# Mutating a minibinder against an LpdD-like protein

The target is an LpdD-like chaperone-like domain-containing protein from Eubacteriales, or possibly one domain of it.

Target sequence: MPQAEFRYEEEQLKIEIQWMGEDLCIRFYGGDRGHIGSIAMAEPRPSLTGSGQTSATVSVYTYSGHKDDIVASSVAREVAAELNRKCVVIVGIHYDHFTQERLAAVNRIAAQIPVMAEEAYGAIH

Starting binder, 67 residues: RTLILNPTPEQFEEMRALRAELKALAGEEEAERQIKAVAAEVGDTREFLAGLRRLVREARRESGARR

The site comprises the target's first strand, Gln3 to Glu10, and its last helix, around Gln112 to Ile124. The binder pairs its own strand with the target's through backbone hydrogen bonds and sets helical side chains against both elements.

All structures and effects here are computed predictions, untested by experiment. Each candidate carries mutations to the template, meaning the best binder so far.

## Leucine 3 to valine, leucine 5 to phenylalanine

Is this pair bad news for binding?

Result: Yes, predicted binding weakens. Both leucines hydrogen-bond through their backbones to the target's strand. The candidate cannot be placed reliably on the target, so no new contacts explain the loss.

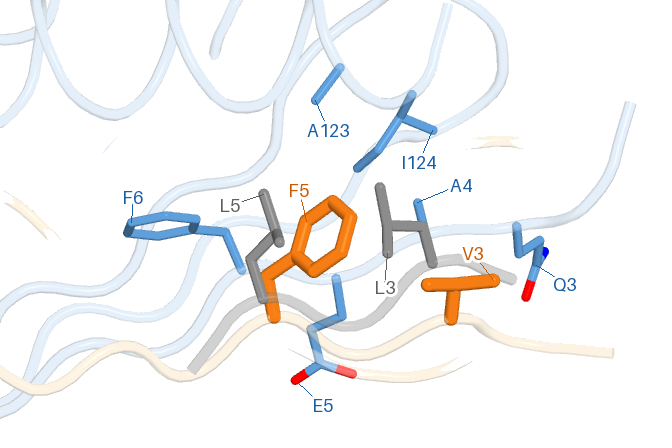
Leucine 3 to valine and leucine 5 to phenylalanine (old gray, new orange) near target Gln3 to Phe6 (blue). Only one of the repeated predictions is pictured each time, with dashes for its possible hydrogen bonds; the text follows the consensus of the predictions, so the two can differ.

## Asparagine 6 to aspartate, arginine 16 to lysine

True or false: these mutations strengthen binding.

Result: True, modelled binding improves, and this becomes the template. Lys16 keeps arginine's contact with target Val115 and adds a hydrogen bond to Gln112, perhaps because its shorter side chain fits better. Asp6 only grazes target Arg7, where asparagine packed.

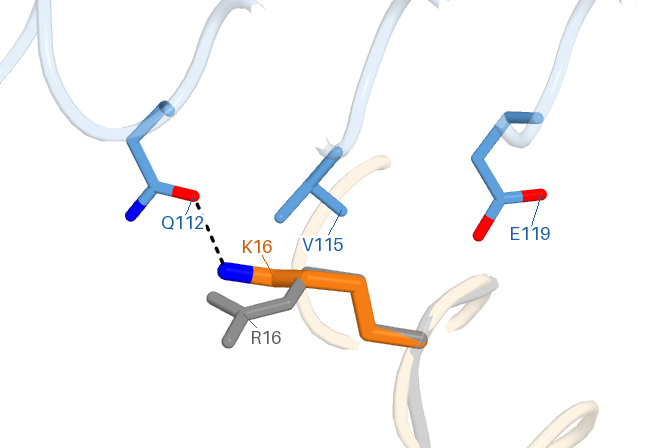
Arginine 16 to lysine, with target Gln112, Val115 and Glu119.

## Lysine 16 to arginine, alanine 37 to arginine

Say we put both into the binder. Gain, loss or no real change?

Result: A predicted loss. Arg16 still touches target Val115 but lacks the bond to Gln112, a plausible cause. Position 37 has no lasting target contact either way.

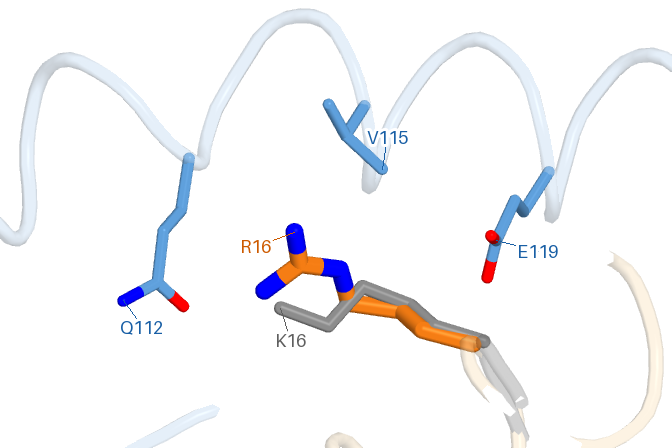
Lysine 16 to arginine, beside target Gln112, Val115 and Glu119.

## Arginine 1 to tyrosine, leucine 5 to phenylalanine

Do these mutations weaken binding?

Result: Yes, in the model. Tyr1 loses arginine's backbone hydrogen bond to target Gln3. Phe5 keeps the strand pairing and adds target Ala120 and Ala123, while binder Thr2 gains target Ala4. The extra packing apparently does not compensate, or the ring itself fits poorly.

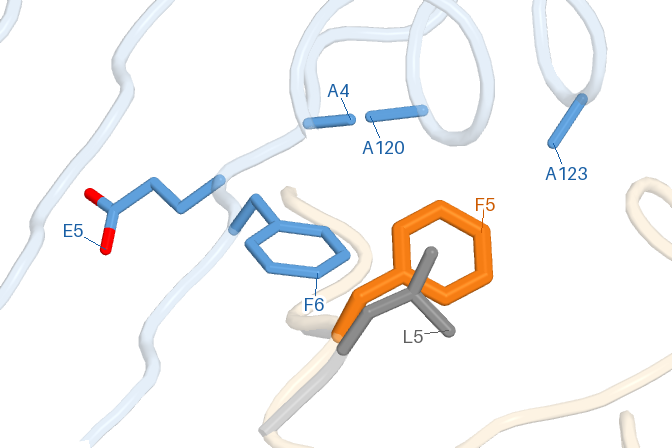
Leucine 5 to phenylalanine, among target Phe6, Ala120 and Ala123.

## Isoleucine 4 to lysine, proline 7 to alanine, arginine 46 to glutamate

May I ask whether this trio is bad news?

Result: Yes, predicted binding is far weaker. Lys4 gives up isoleucine's packing on target Arg7, and position 46 stays off the interface. Ala7 retains target Phe6 and adds a backbone bond to Arg7, while binder Phe48 meets target Ala123. These contacts hardly explain the drop; losing proline's rigidity may matter.

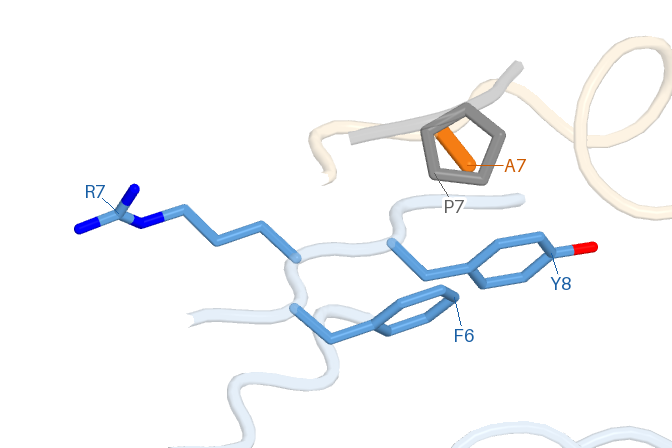
Proline 7 to alanine, with target Phe6, Arg7 and Tyr8.

## Lysine 16 to arginine, arginine 46 to glutamate

True or false: this pair tightens binding.

Result: False; computed binding gets weaker. Arg16 again keeps target Val115 and loses the bond to Gln112, reinforcing the inference that this bond helps. Neither residue at 46 steadily touches the target, though the charge reversal could act indirectly.

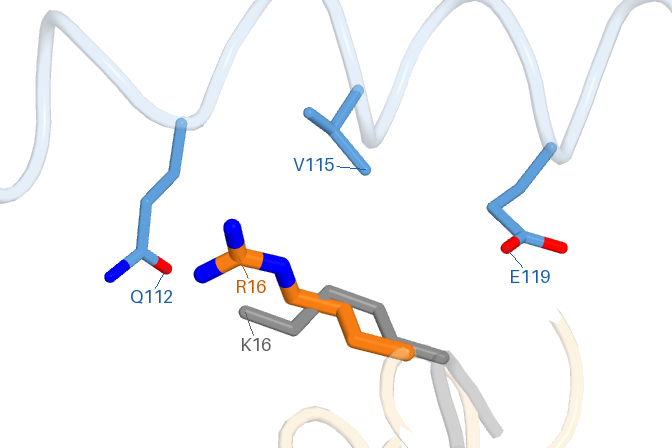
Lysine 16 to arginine, facing target Gln112, Val115 and Glu119.

## Threonine 2 to leucine, lysine 16 to leucine

Suppose the binder gets both leucines. Gain, loss or no real change?

Result: Loss, by prediction. Leu16 rests on target Val115, but its nonpolar side chain cannot hydrogen-bond to Gln112. Binder Phe12 also loses touch with Val115. Leu2 keeps target Gln3 and adds Ala4, seemingly too little in return.

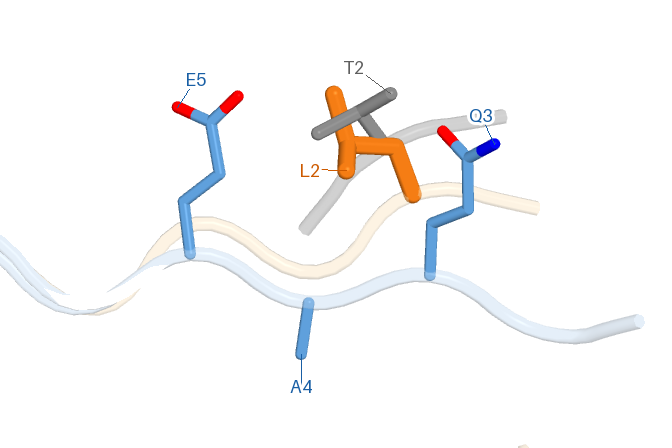
Threonine 2 to leucine, alongside target Gln3, Ala4 and Glu5.

## Isoleucine 4 to lysine, phenylalanine 48 to tyrosine

Does this combination weaken binding?

Result: No, it strengthens predicted binding and becomes the template. Phe48 has no stable target contact in the outgoing template, whereas Tyr48, with its added hydroxyl, hydrogen-bonds to target Glu119. Lys4 trades packing on target Arg7 for a light touch on Glu5, whose opposite charge may suit it. Either mutation could be responsible.

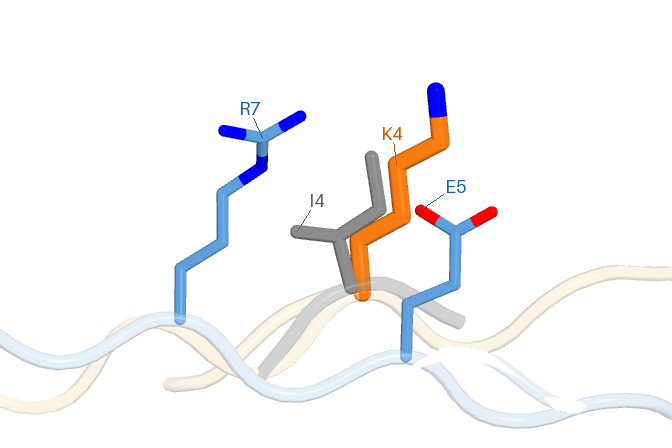
Isoleucine 4 to lysine, near target Glu5 and Arg7.

## Arginine 1 to histidine, threonine 8 to serine, alanine 39 to glycine

Are these mutations bad news for the binder?

Result: No, they are good news for modelled binding, and all three enter the template. His1 preserves the backbone bond to target Gln3, and Ser8, like threonine, skims target Tyr8. Gly39 largely withdraws from target Ala123 while binder Tyr48 settles against it, so removing a methyl group may make room for the ring. Binder Thr2 loses target Gln3.

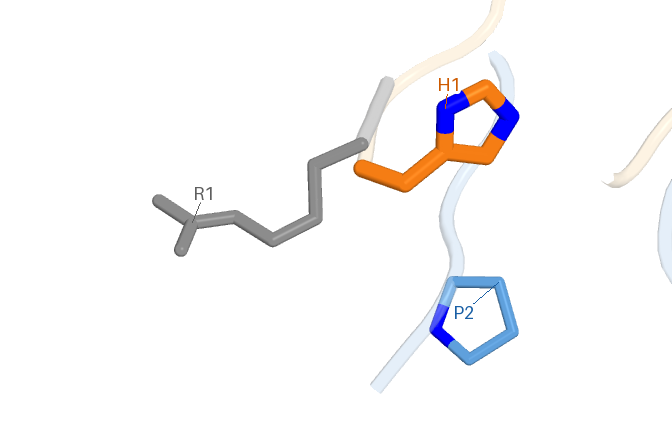
Arginine 1 to histidine, next to target Pro2.

## Aspartate 6 to serine, glycine 39 to serine

True or false: these serines strengthen binding.

Result: False; binding is predicted to weaken. Position 6 still only brushes target Arg7, and position 39 shifts its faint contact from target Ala123 to Gly122. Binder Tyr48 leaves Ala123, possibly crowded out. Hydrogen bonds gained from Tyr48 to target Glu119 and from binder Lys36 to target His125's backbone apparently fall short.

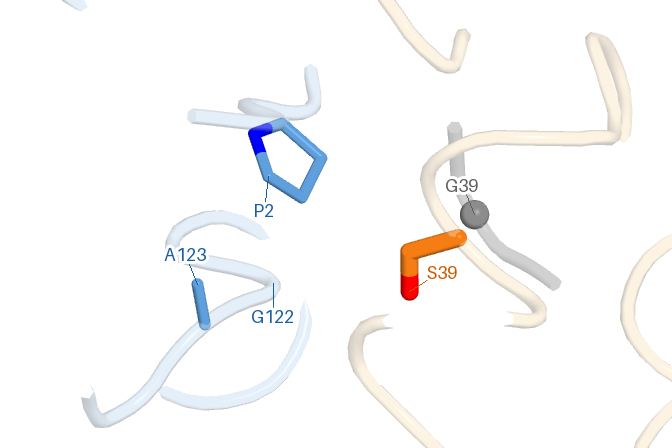
Glycine 39 to serine, with target Pro2, Gly122 and Ala123.

## Threonine 2 to serine, phenylalanine 12 to isoleucine

Say we make both mutations. Gain, loss or no real change?

Result: A large predicted loss, with no trustworthy bound arrangement. In the template, Thr2 touches target Glu5, while Phe12 nestles among target Phe6, Tyr8, Gln112, Val115 and Met116. The smaller, branched isoleucine probably cannot fill that space, although it is not tested alone.

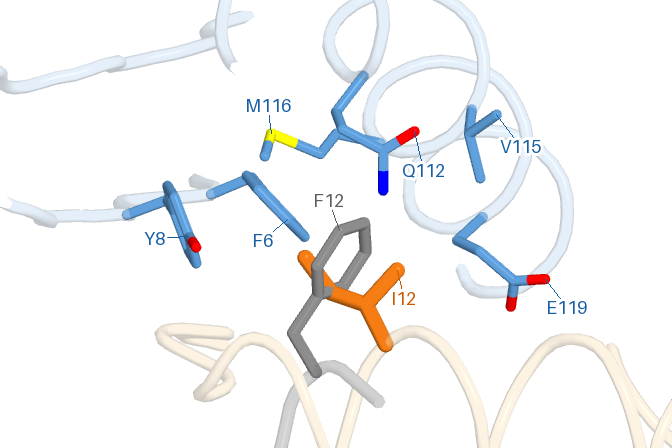
Phenylalanine 12 to isoleucine, amid target Phe6, Tyr8, Gln112, Val115 and Met116.

## Arginine 19 to histidine, isoleucine 35 to tyrosine

Does this pair weaken binding?

Result: Yes, predicted binding falls sharply. Histidine, usually uncharged, replaces arginine's salt bridge to target Glu119 with a hydrogen bond, which may be costly. Tyr35 presses on target Gly122, which isoleucine only grazes, so its bulk could also contribute.

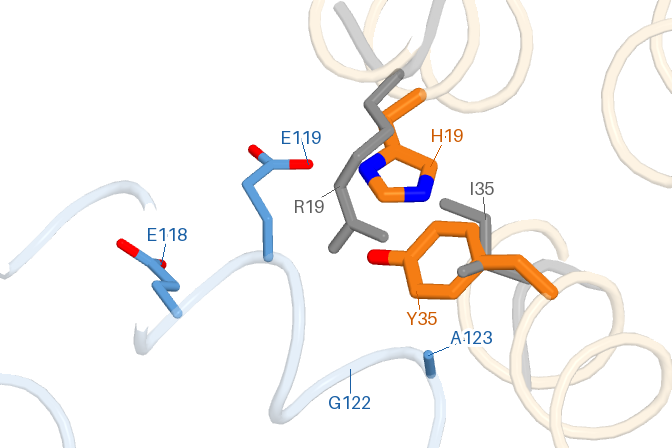
Arginine 19 to histidine and isoleucine 35 to tyrosine, near target Glu119 and Gly122.

## Lysine 4 to isoleucine, methionine 15 to tryptophan, arginine 19 to lysine

Would this set be bad news?

Result: No, neither good nor bad in the model, so the template stays. Lys19 preserves the salt bridge to target Glu119. Trp15 turns methionine's faint contact with Glu119 into packing and a hydrogen bond, and reaches target Phe6. Ile4 switches from target Glu5 to Arg7. Losses elsewhere, including binder Phe12's contact with target Gln112, may cancel the gains.

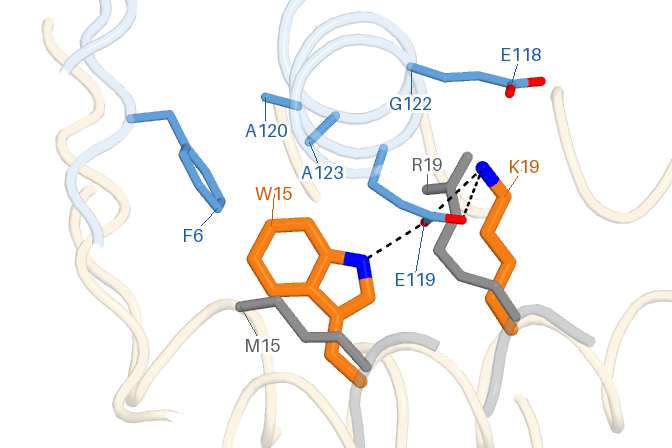
Methionine 15 to tryptophan and arginine 19 to lysine, with target Phe6, Glu118 and Glu119.

## Leucine 3 to histidine, arginine 19 to isoleucine

True or false: these mutations improve binding.

Result: False; computed binding is much weaker. His3 touches target Ile124 but loses leucine's backbone bonds to Gln3 and Glu5, and binder His1 loses its bond too. Ile19 touches target Glu119 without a salt bridge. Both the frayed strand and the missing charge probably hurt.

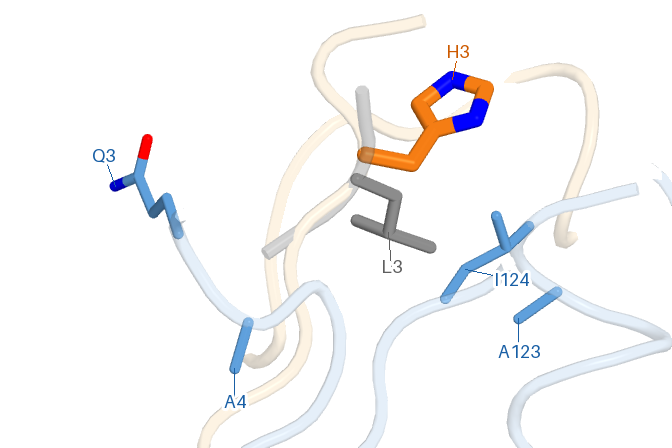
Leucine 3 to histidine, among target Gln3, Ala4, Ala123 and Ile124.

## Isoleucine 35 to tryptophan, tyrosine 48 to phenylalanine

Suppose we introduce this pair. Gain, loss or no real change?

Result: No real change is predicted, and the template stays. Trp35 firms up isoleucine's light contacts with target Gly122 and Ala123 and hydrogen-bonds to Glu119's backbone. Phe48 keeps tyrosine's packing on Ala123. Binder Arg19 loses its salt bridge, however, perhaps offsetting the additions.

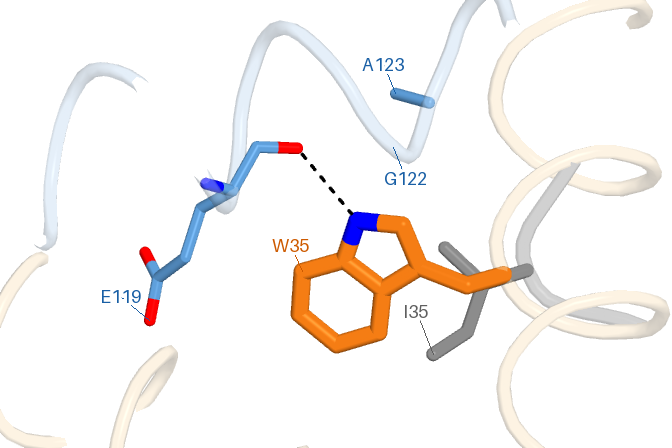
Isoleucine 35 to tryptophan, beside target Glu119, Gly122 and Ala123.

## Threonine 2 to serine, leucine 5 to methionine, tyrosine 48 to arginine

Does this trio weaken binding?

Result: Yes, greatly, the model predicts. Arg48 swaps packing on target Ala123 for a salt bridge to Glu119. Met5 keeps the strand pairing and also reaches Glu119, but Ser2 loses target Glu5 and binder His1 loses its bond to target Gln3. Other contacts shift too, suggesting a broadly poorer fit.

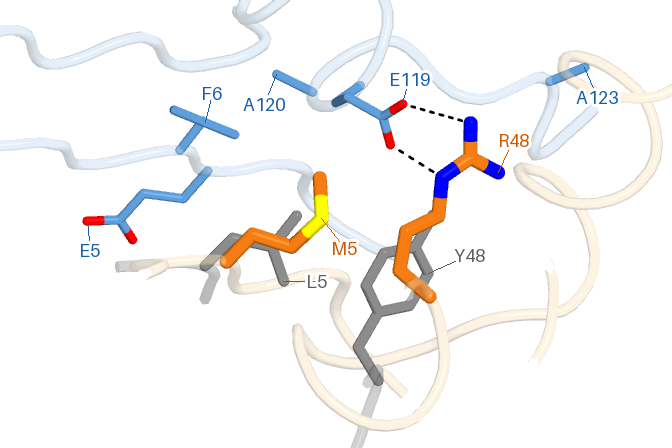
Leucine 5 to methionine and tyrosine 48 to arginine, near target Phe6, Glu119 and Ala123.

## The final template

The best design is the ninth candidate, predicted to bind far better than the start, with a confidently modelled interface. It carries His1, Lys4, Asp6, Ser8, Lys16, Gly39 and Tyr48.

Final sequence: HTLKLDPSPEQFEEMKALRAELKALAGEEEAERQIKAVGAEVGDTREYLAGLRRLVREARRESGARR

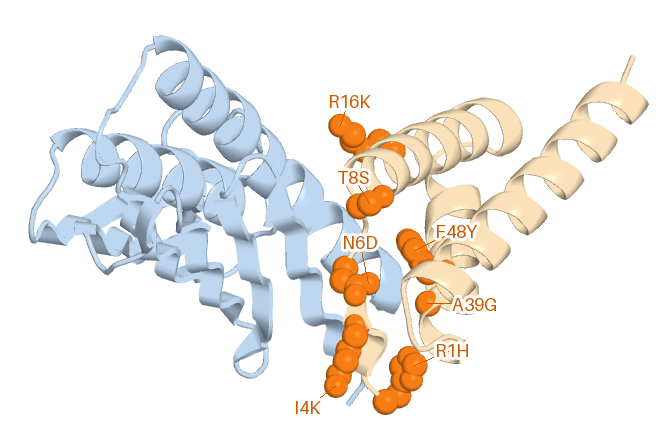
The final complex, with the target pale blue, the binder pale orange and side chains differing from the start as orange spheres.

## What this target wants

Because mutations come in groups, single-position lessons are inferences. The predictions favor intact backbone pairing from binder positions 1, 3 and 5 to target Gln3, Glu5 and Arg7, with leucines at 3 and 5. Binder Pro7 and Pro9 continue the packing, and aromatic Phe12 bridges the target's strand and helix.

Along that helix, they favor lysine at binder position 16 for target Gln112, a positive charge at 19 for target Glu119, and an aromatic ring at 48 against target Ala123, with glycine at 39 perhaps leaving it room.

They disfavor fraying the strand, shrinking Phe12, putting arginine or leucine at 16, and neutralizing position 19. Extra contacts alone are not enough: the candidates with tryptophan at 15 or 35 show no predicted gain.